Nanobody substitutions against the response regulator MprA

A tryptophan on a helix marks this site on the bacterial response regulator MprA. With it come two helical arginines, a short strand and acidic loops, one of which carries a histidine. The binder is a 124-residue nanobody, numbered sequentially rather than by an antibody scheme. Every structure and every change in binding here is predicted, not measured.

Target sequence: MKILIAEDDWASRNLVQHALRKENHELVVTHDGREAWEAVQADDAPRLLILDWMMPEMDGLDLCRQIRENPELGHRYIIFLTSKSDVDEMIKAFDCGADDFLAKPFDQQELLARVRVGERILNLQRSLAQRVDELEGALSQVKRLQGLIPICSYCHKVRNDEDYWQRVEGYITERSEATFSHAICPECQEKIVKPQIEELRREQLERNAMKDSQSPRGKRQDVPGK

Starting nanobody, the first incumbent: EVQVVESGGGLVQPGGSLRLSCAASGFTFGQRIAAIAWYRQAPGNQHERVAIIYSSGSTTYRDSVKGRFTISRDNAKNTGYLQMNSLKSEDTAVYYCATDVYRGPGYSEIDTYWGQGTQVTVSS

Computed backbone of the complex, before any changes:
């Protein structure tokens, strides 16, 4: 992983470089906060930063605040190196947005352990971002398919995902919790049901008229079954 | 390989002056000086940084030498200088130049190269 080191002291910088080189990290090294600020703005800038608290030009707190005030830079994992170890100073570091700190003098194994935590967090954040993008893409694909349903112009069947034509009722029932009830719309009532009722009444009247021509007595109409 | 050579040390009376030089040479492609620093070590003591000058021209001094010592550099010659005025007996030490060098372009890893040291003795 590419790691930025911002440290002006030769002894501390050499210890950090030596420890991280053994782990095959690519190192970006700066002497002060101004150089570090330039380095984090580069296109392939490091995401894991090891910052000395006290630096010329721009101290570590000021640099941390400036990074956090520029969300377009993306998330950076920031570890402070400090000779200050009291609680008030640690609170200041975390309040500016630092993720961890390490007191000087430090153990090389402790430094490496904290870097491994930072790497894990950065990798998890990248994996989460990738899964969010995948979910948003999948959701957009579902919405597009649901917004455009191919329907036959003649029989009004819909084409399913297997290129078979099926009734709309089946299509909807298979893809939702919706159920269908049956009723007769006003148009079908006028165009289909009423004419069928009138045709059945006419047929009954003709049947009764045949009975009346064969039997001159009065009559009562039969009502066709329903 | 980068090599660093100090010069300018010697014996001087209290209140006197010396100018130390730090010449760096042997750079390979992409290497450049990030900073030049002067350290000193008196017998029985640990190294202490006296002054540093960065490529930006910014300087930092040890409190005990502020106002008396001036660090400078000539980038064209890859040479640093330490002007030491108003010298005191406690300034007696071996003075070492440390040159921080980027391995390659941009903000790469830094290697530090040390000179052999030059003796500064302040005595009456």
């Amino acid at each position: 992983m590419k790691i930025l080191i911002a440290e002006d002291d030769w002894a501390s910088r050499n210890l950090v470089q030596h420890a991280l080189r053994k782990e095959n990290h690519e190192l970006v090294v700066t002497h002060d906060g101004r150089e570090a600020w330039e380095a984090v703005q580069a296109d392939d800038a490091p995401r894991l930063l090891i910052l000395d608290w006290m630096m010329p030009e721009m101290d570590g707190l000021d640099l941390c605040r400036q990074i956090r005030e520029n969300p377009e830079l993306g998330h950076r994992y920031i570890i402070f190196l400090t000779s200050k170890s009291d609680v008030d100073e640690m609170i200041k570091a975390f309040d500016c947005g630092a993720d961890d700190f390490l007191a000087k003098p430090f153990d090389q194994q402790e430094l490496l352990a904290r870097v491994r935590v930072g790497e894990r967090i950065l990798n998890l954040q990248r994996s989460l971002a990738q899964r969010v993008d995948e979910l948003e893409g999948a959701l957009s694909q579902v919405k597009r398919l649901q917004g455009l349903i191919p329907i036959c112009s003649y029989c009004h069947k819909v084409r399913n995902d297997e290129d078979y034509w099926q009734r709309v009722e089946g299509y909807i029932t298979e893809r939702s919790e919706a159920t269908f009830s049956h009723a007769i719309c006003p148009e079908c009532q006028e165009k289909i049901v009423k004419p069928q009722i009138e045709e059945l009444r006419r047929e009954q009247l003709e049947r009764n008229a045949m009975k009346d021509s064969q039997s001159p007595r009065g009559k009562r109409q039969d009502v066709p079954g329903k | 390989e980068v090599q660093v050579v100090e010069s300018g040390g010697g014996l001087v009376q209290p209140g006197g002056s010396l100018r130390l030089s730090c010449a760096a040479s042997g750079f390979t492609f992409g290497q450049r000086i990030a900073a030049i620093a002067w350290y000193r070590q008196a017998p029985g003591n640990q190294h202490e940084r006296v002054a540093i000058i960065y490529s930006s021209g910014s300087t930092t001094y040890r409190d005990s030498v502020k106002g008396r010592f001036t660090i400078s550099r000539d980038n064209a010659k890859n040479t640093g200088y330490l002007q030491m005025n108003s010298l005191k007996s406690e300034d007696t030490a071996v003075y070492y130049c440390a040159t921080d060098v980027y391995r390659g372009p941009g903000y790469s890893e830094i290697d530090t190269y040390w000179g052999q040291g030059t003796q500064v003795t302040v005595s009456s």

Mutant 1. With Y54→M and T112→V in place, the binder is predicted to roughly match the incumbent, which stays. In CDR2, methionine still rests against target H31 and P56 but loses the tyrosine's hydrogen bond and packing with target D8. In CDR3, valine gives up the threonine's hydrogen bond to target W10 and only grazes the ring. Framework Y39 now meets that tryptophan, which may offset the losses.

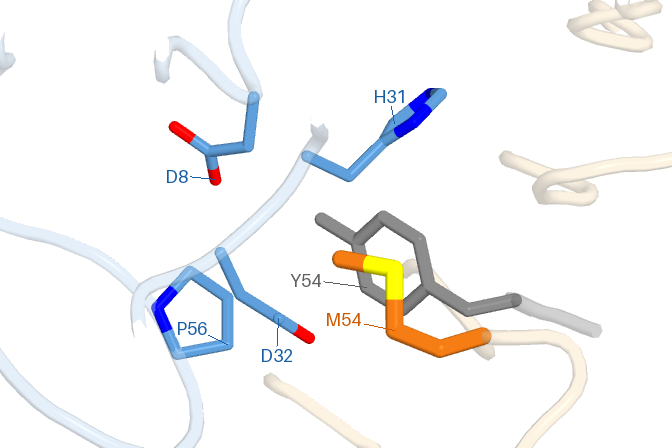
Y54→M, with the old side chain in gray, the new one in orange and target D8, H31, D32 and P56 in blue. The close-ups each come from a single predicted structure, whose polar contacts are dashed; the text follows the consensus of the predictions, so the two can differ.

Mutant 2. The pair Y102→F and Y107→E, compared with the incumbent, is predicted to reduce affinity sharply. In the incumbent's CDR3, Y102 hydrogen-bonds to the backbone of target V29, while Y107 lies across target T30, E35 and A39 and hydrogen-bonds to E38. The mutant cannot be placed reliably. Removing a hydroxyl and bringing a carboxylate near two glutamates could both contribute.

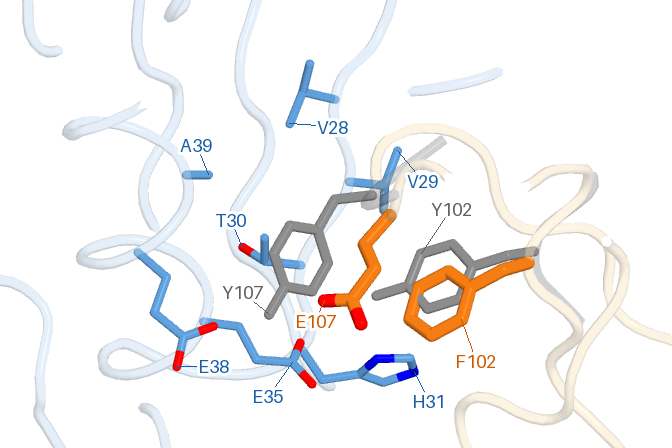
Y102→F and Y107→E, overlaid on the incumbent's pose, near target V29, T30, E35 and E38.

Mutant 3. The variant with S58→K and I110→Q is expected to engage the target far less strongly than the incumbent does. S58 in CDR2 normally hydrogen-bonds to target E57, and I110 in CDR3 nestles among target R13, V29 and H31. No dependable binding mode emerges. A polar amide may suit the isoleucine's niche poorly, though the long lysine could also be responsible.

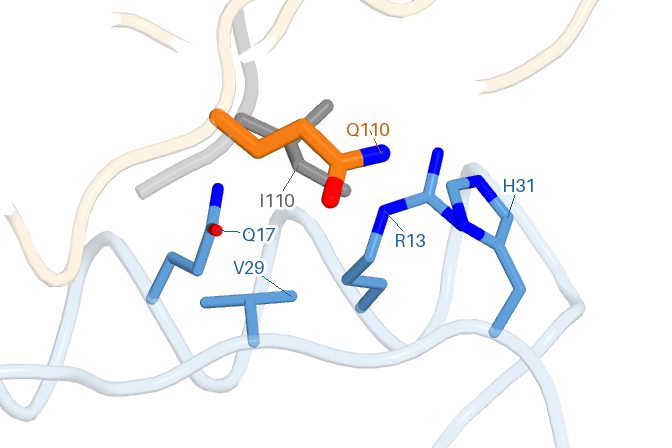
I110→Q, overlaid on the incumbent's pose, among target R13, Q17, V29 and H31.

Mutant 4. According to the structural model, D100→S greatly decreases binding. This CDR3 aspartate forms a salt bridge with target R13 and both touches and hydrogen-bonds to target H31. Serine is shorter and neutral, and the mutant has no convincing fit. Since the substitution stands alone, the loss traces to this position, probably to the missing carboxylate.

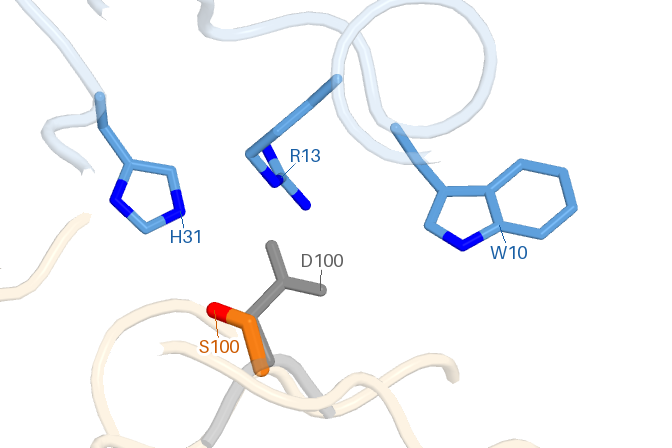
D100→S, overlaid on the incumbent's pose, beside target W10, R13 and H31.

Mutant 5. With Y107→N in place, the binder is predicted to underperform the incumbent. Asparagine keeps the main-chain hydrogen bond with target V29 but loses the packing on target T30, E35 and A39 and the hydrogen bond to E38. Binder A35 also leaves target H31. The aromatic ring apparently supplies reach and surface that a small amide cannot.

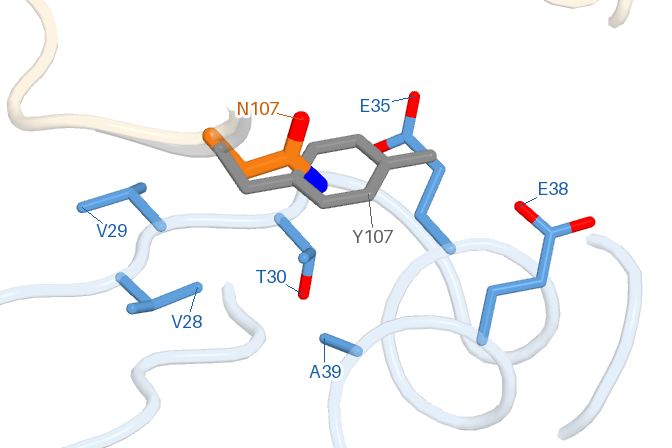
Y107→N beside target V29, T30, E35, E38 and A39.

Mutant 6. I110→L, compared with the incumbent, is predicted to roughly preserve affinity, and it is not adopted. Leucine reproduces the packing on target R13, V29 and H31 and the backbone hydrogen bond to Q17. Elsewhere, binder A37, I52 and A98 gain contact with target W10, while binder R49 and Y54 lose part of their hold on target D8 and binder A35 leaves target H31. These shifts seem to cancel.

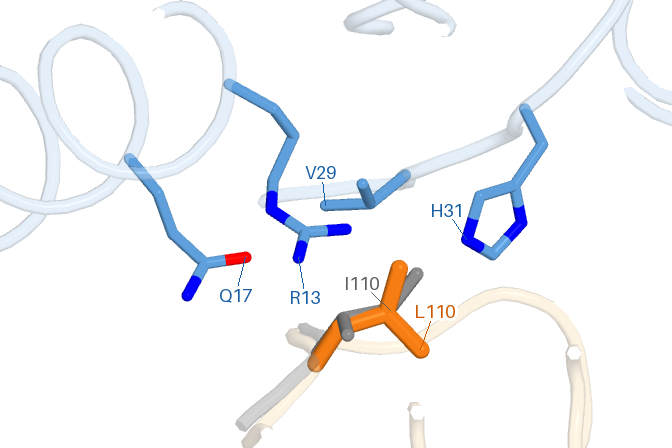
I110→L among target R13, Q17, V29 and H31.

Mutant 7. The variant with R103→D and S108→Y is expected to engage the target much more weakly than the incumbent does. In CDR3, R103 sits near the like charge of target R21, and S108 just brushes target L27 and V29. Reversing the charge looks sensible, yet the modelled placement becomes uncertain. Tyrosine may crowd the target strand, but its effect cannot be separated from the aspartate's.

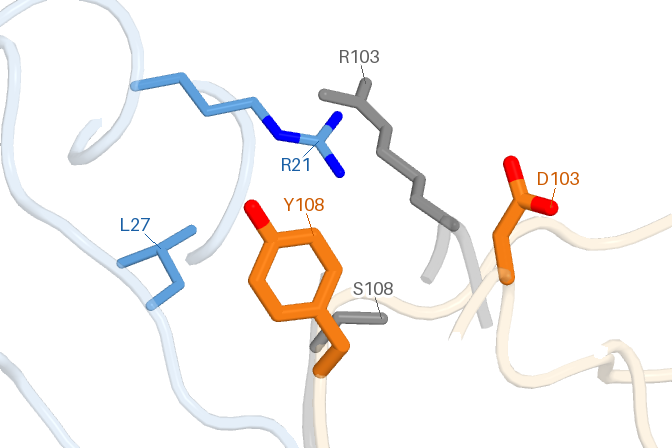
R103→D and S108→Y with target R21 and L27.

Mutant 8. According to the structural model, Y102→W increases binding, and this mutant becomes the incumbent. Tryptophan retains the hydrogen bond to the backbone of target V29 and adds packing against target E35. The indole plausibly offers a donor in place of the tyrosine hydroxyl, along with a broader face. In this complex, the main-chain pairing with target V29 comes from binder S108 instead of Y107.

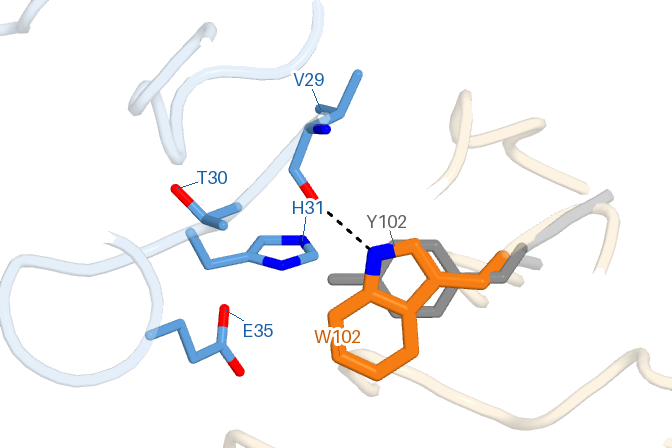
Y102→W beside target V29, T30, H31 and E35.

Mutant 9. With Y107→T and S108→G in place, the binder is predicted to fall far short of the new incumbent, and it finds no reliable orientation. Threonine is probably too short to cover target T30, E35 and A39 or reach E38 as tyrosine does. Glycine could in principle keep the backbone bond to target V29, but its flexibility may loosen this stretch of CDR3.

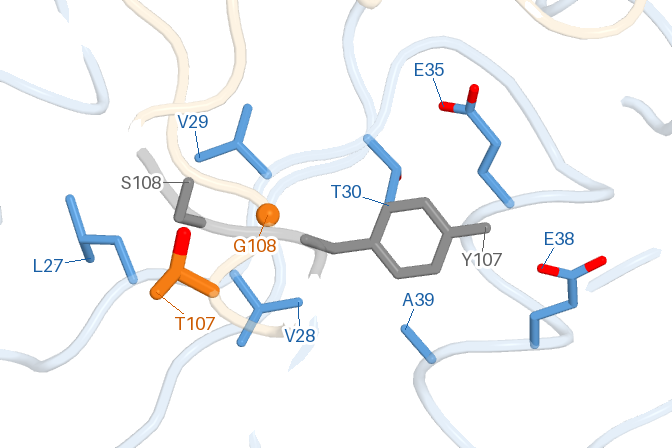
Y107→T and S108→G, overlaid on the incumbent's pose, near target V29, T30, E35 and E38.

Mutant 10. The pair A35→M and I110→S, compared with the incumbent, is predicted to reduce affinity severely. A35 in CDR1 sits against target H31, and I110 against target R13 and V29. The mutant's own contacts are too uncertain to read. Methionine may overfill a tight spot, serine may leave a nonpolar surface uncovered, or both.

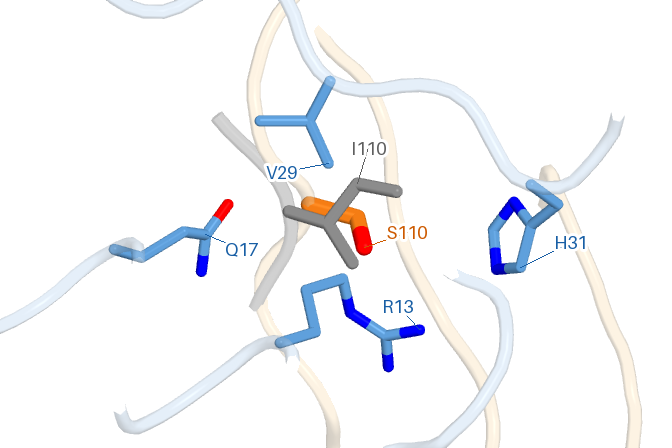
I110→S, overlaid on the incumbent's pose, among target R13, Q17, V29 and H31.

Mutant 11. The variant with Y54→T and Y107→T is expected to engage the target less strongly than the incumbent does. T54 keeps target H31 but trades D8 and P56 for packing and a hydrogen bond with D32. T107 only skims the target strand, losing E35, E38 and A39. New contacts from binder Y39, R49 and S55 do not make up the difference. The result resembles that of Y107→N, although either threonine could contribute.

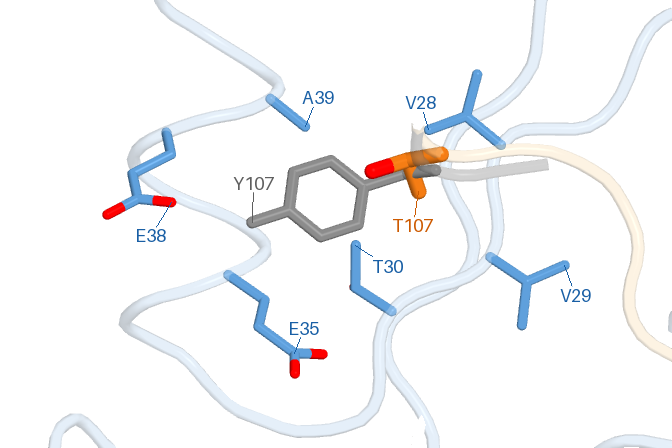
Y107→T beside target V28, V29, T30, E35, E38 and A39.

Mutant 12. According to the structural model, D100→I with Y107→H decreases binding steeply, leaving no trustworthy complex. Isoleucine can form neither the aspartate's salt bridge to target R13 nor its hydrogen bond to H31. Given the result for D100→S, that may be explanation enough, so little can be concluded about histidine in the tyrosine's place.

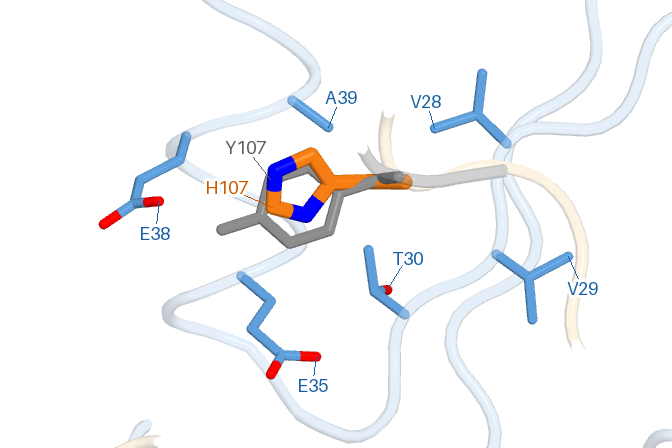
Y107→H, overlaid on the incumbent's pose, near target T30, E35, E38 and A39.

Mutant 13. With R103→Q and S108→Y in place, the binder is predicted to trail the incumbent. Glutamine removes the like charge near target R21 but makes no lasting contact. Y108 loses the serine's backbone bond to target V29 and only grazes L27 and V29. S108→Y has now accompanied a loss with two different partners, which casts suspicion on bulk here without isolating it.

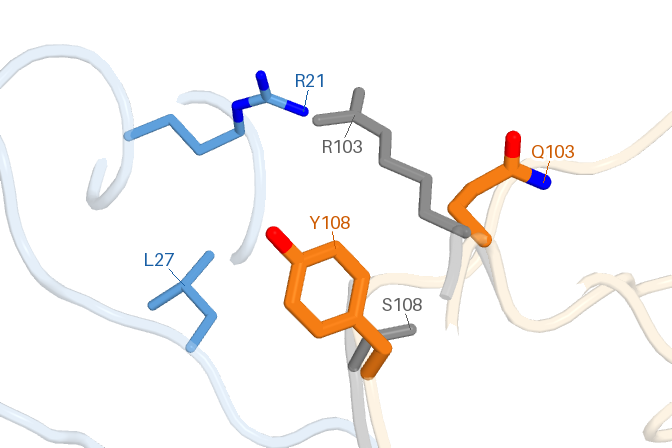
R103→Q and S108→Y with target R21 and L27.

Mutant 14. The pair D100→E and S108→Y, compared with the incumbent, is predicted to reduce affinity drastically, with no settled binding mode. Glutamate keeps the charge, but its extra methylene may misalign the contacts with target R13 and H31. The drop exceeds that of mutant 13, which shares Y108, hinting that length matters at binder position 100.

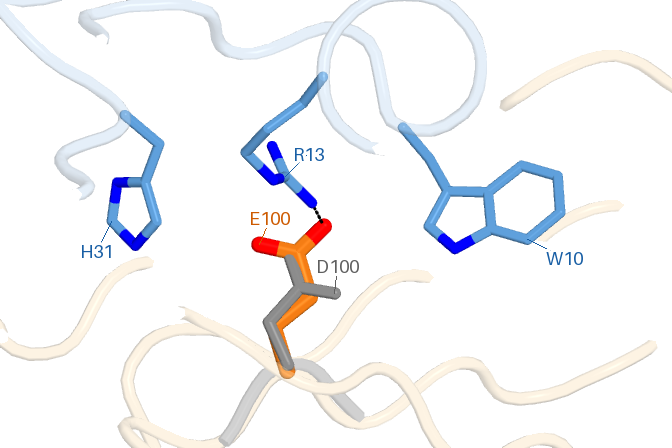
D100→E with target W10, R13 and H31.

Mutant 15. The variant with F29→P and E109→D is expected to engage the target more strongly than the incumbent does, and it takes over. Binder position 29, in CDR1, makes no persistent contact before or after. In CDR3, D109 keeps the salt bridge to target R21 and the packing on L27, adding a hydrogen bond to Q17 and main-chain pairing with L27. Binder D111 and the I110 backbone now also engage target R21, and Y107 leans on target E38, though I110 leaves target R13. The shorter acid plausibly draws the loop closer, but proline may contribute indirectly.

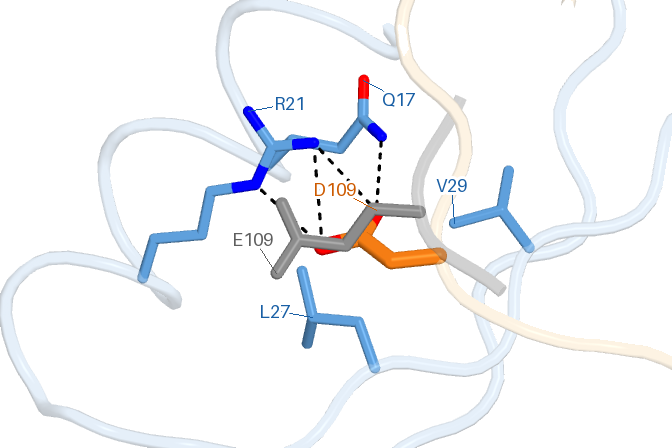
E109→D beside target Q17, R21, L27 and V29.

Mutant 16. According to the structural model, T112→V greatly decreases binding, so the incumbent stays. Here T112 rests on target W10 and hydrogen-bonds to target R13. Valine has a similar shape without the hydroxyl, and the mutant cannot be positioned with confidence. The same substitution is tolerated alongside Y54→M in mutant 1, where the hydrogen bond it removes goes to target W10, so the hydroxyl's value seems to depend on the surrounding interface.

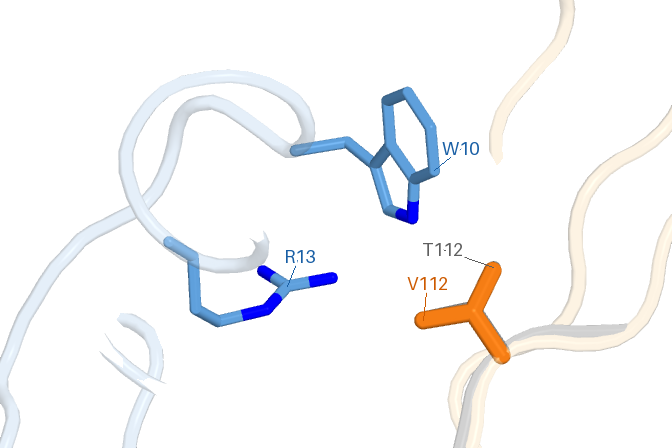
T112→V, overlaid on the incumbent's pose, beside target W10 and R13.

The best design overall is mutant 15, which carries F29→P, Y102→W and E109→D. It is predicted to bind far better than the starting nanobody, and its interface is modelled with confidence.

Final sequence: EVQVVESGGGLVQPGGSLRLSCAASGFTPGQRIAAIAWYRQAPGNQHERVAIIYSSGSTTYRDSVKGRFTISRDNAKNTGYLQMNSLKSEDTAVYYCATDVWRGPGYSDIDTYWGQGTQVTVSS

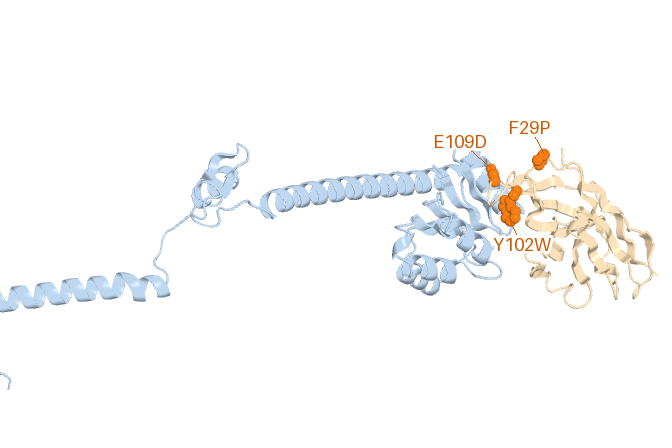
The final complex, with the target in pale blue, the binder in pale orange and the side chains that differ from the start as orange spheres.

The predictions favor a binder whose CDR3 pairs with the target strand at L27 and V29 and presents acids to target R13 and R21. On the binder, that means aspartate at 100, 109 and 111, tryptophan at 102 for a hydrogen bond plus packing, and tyrosine at 107 to span target T30 and the helix bearing E38. They also favor serine at 108, an aliphatic residue such as isoleucine or leucine at 110, and threonine at 112. Around this core, binder R49 and Y54 hold target D8, S58 meets target E57, A35 touches target H31, and W114 lies against target W10.

The clearest things to avoid are removing the charge at binder position 100, shrinking the side chain at 107 and, in the final interface, losing the hydroxyl at 112. Tyrosine or glycine at 108 and polar residues at 110 also look unfavorable, although that evidence comes only from paired substitutions.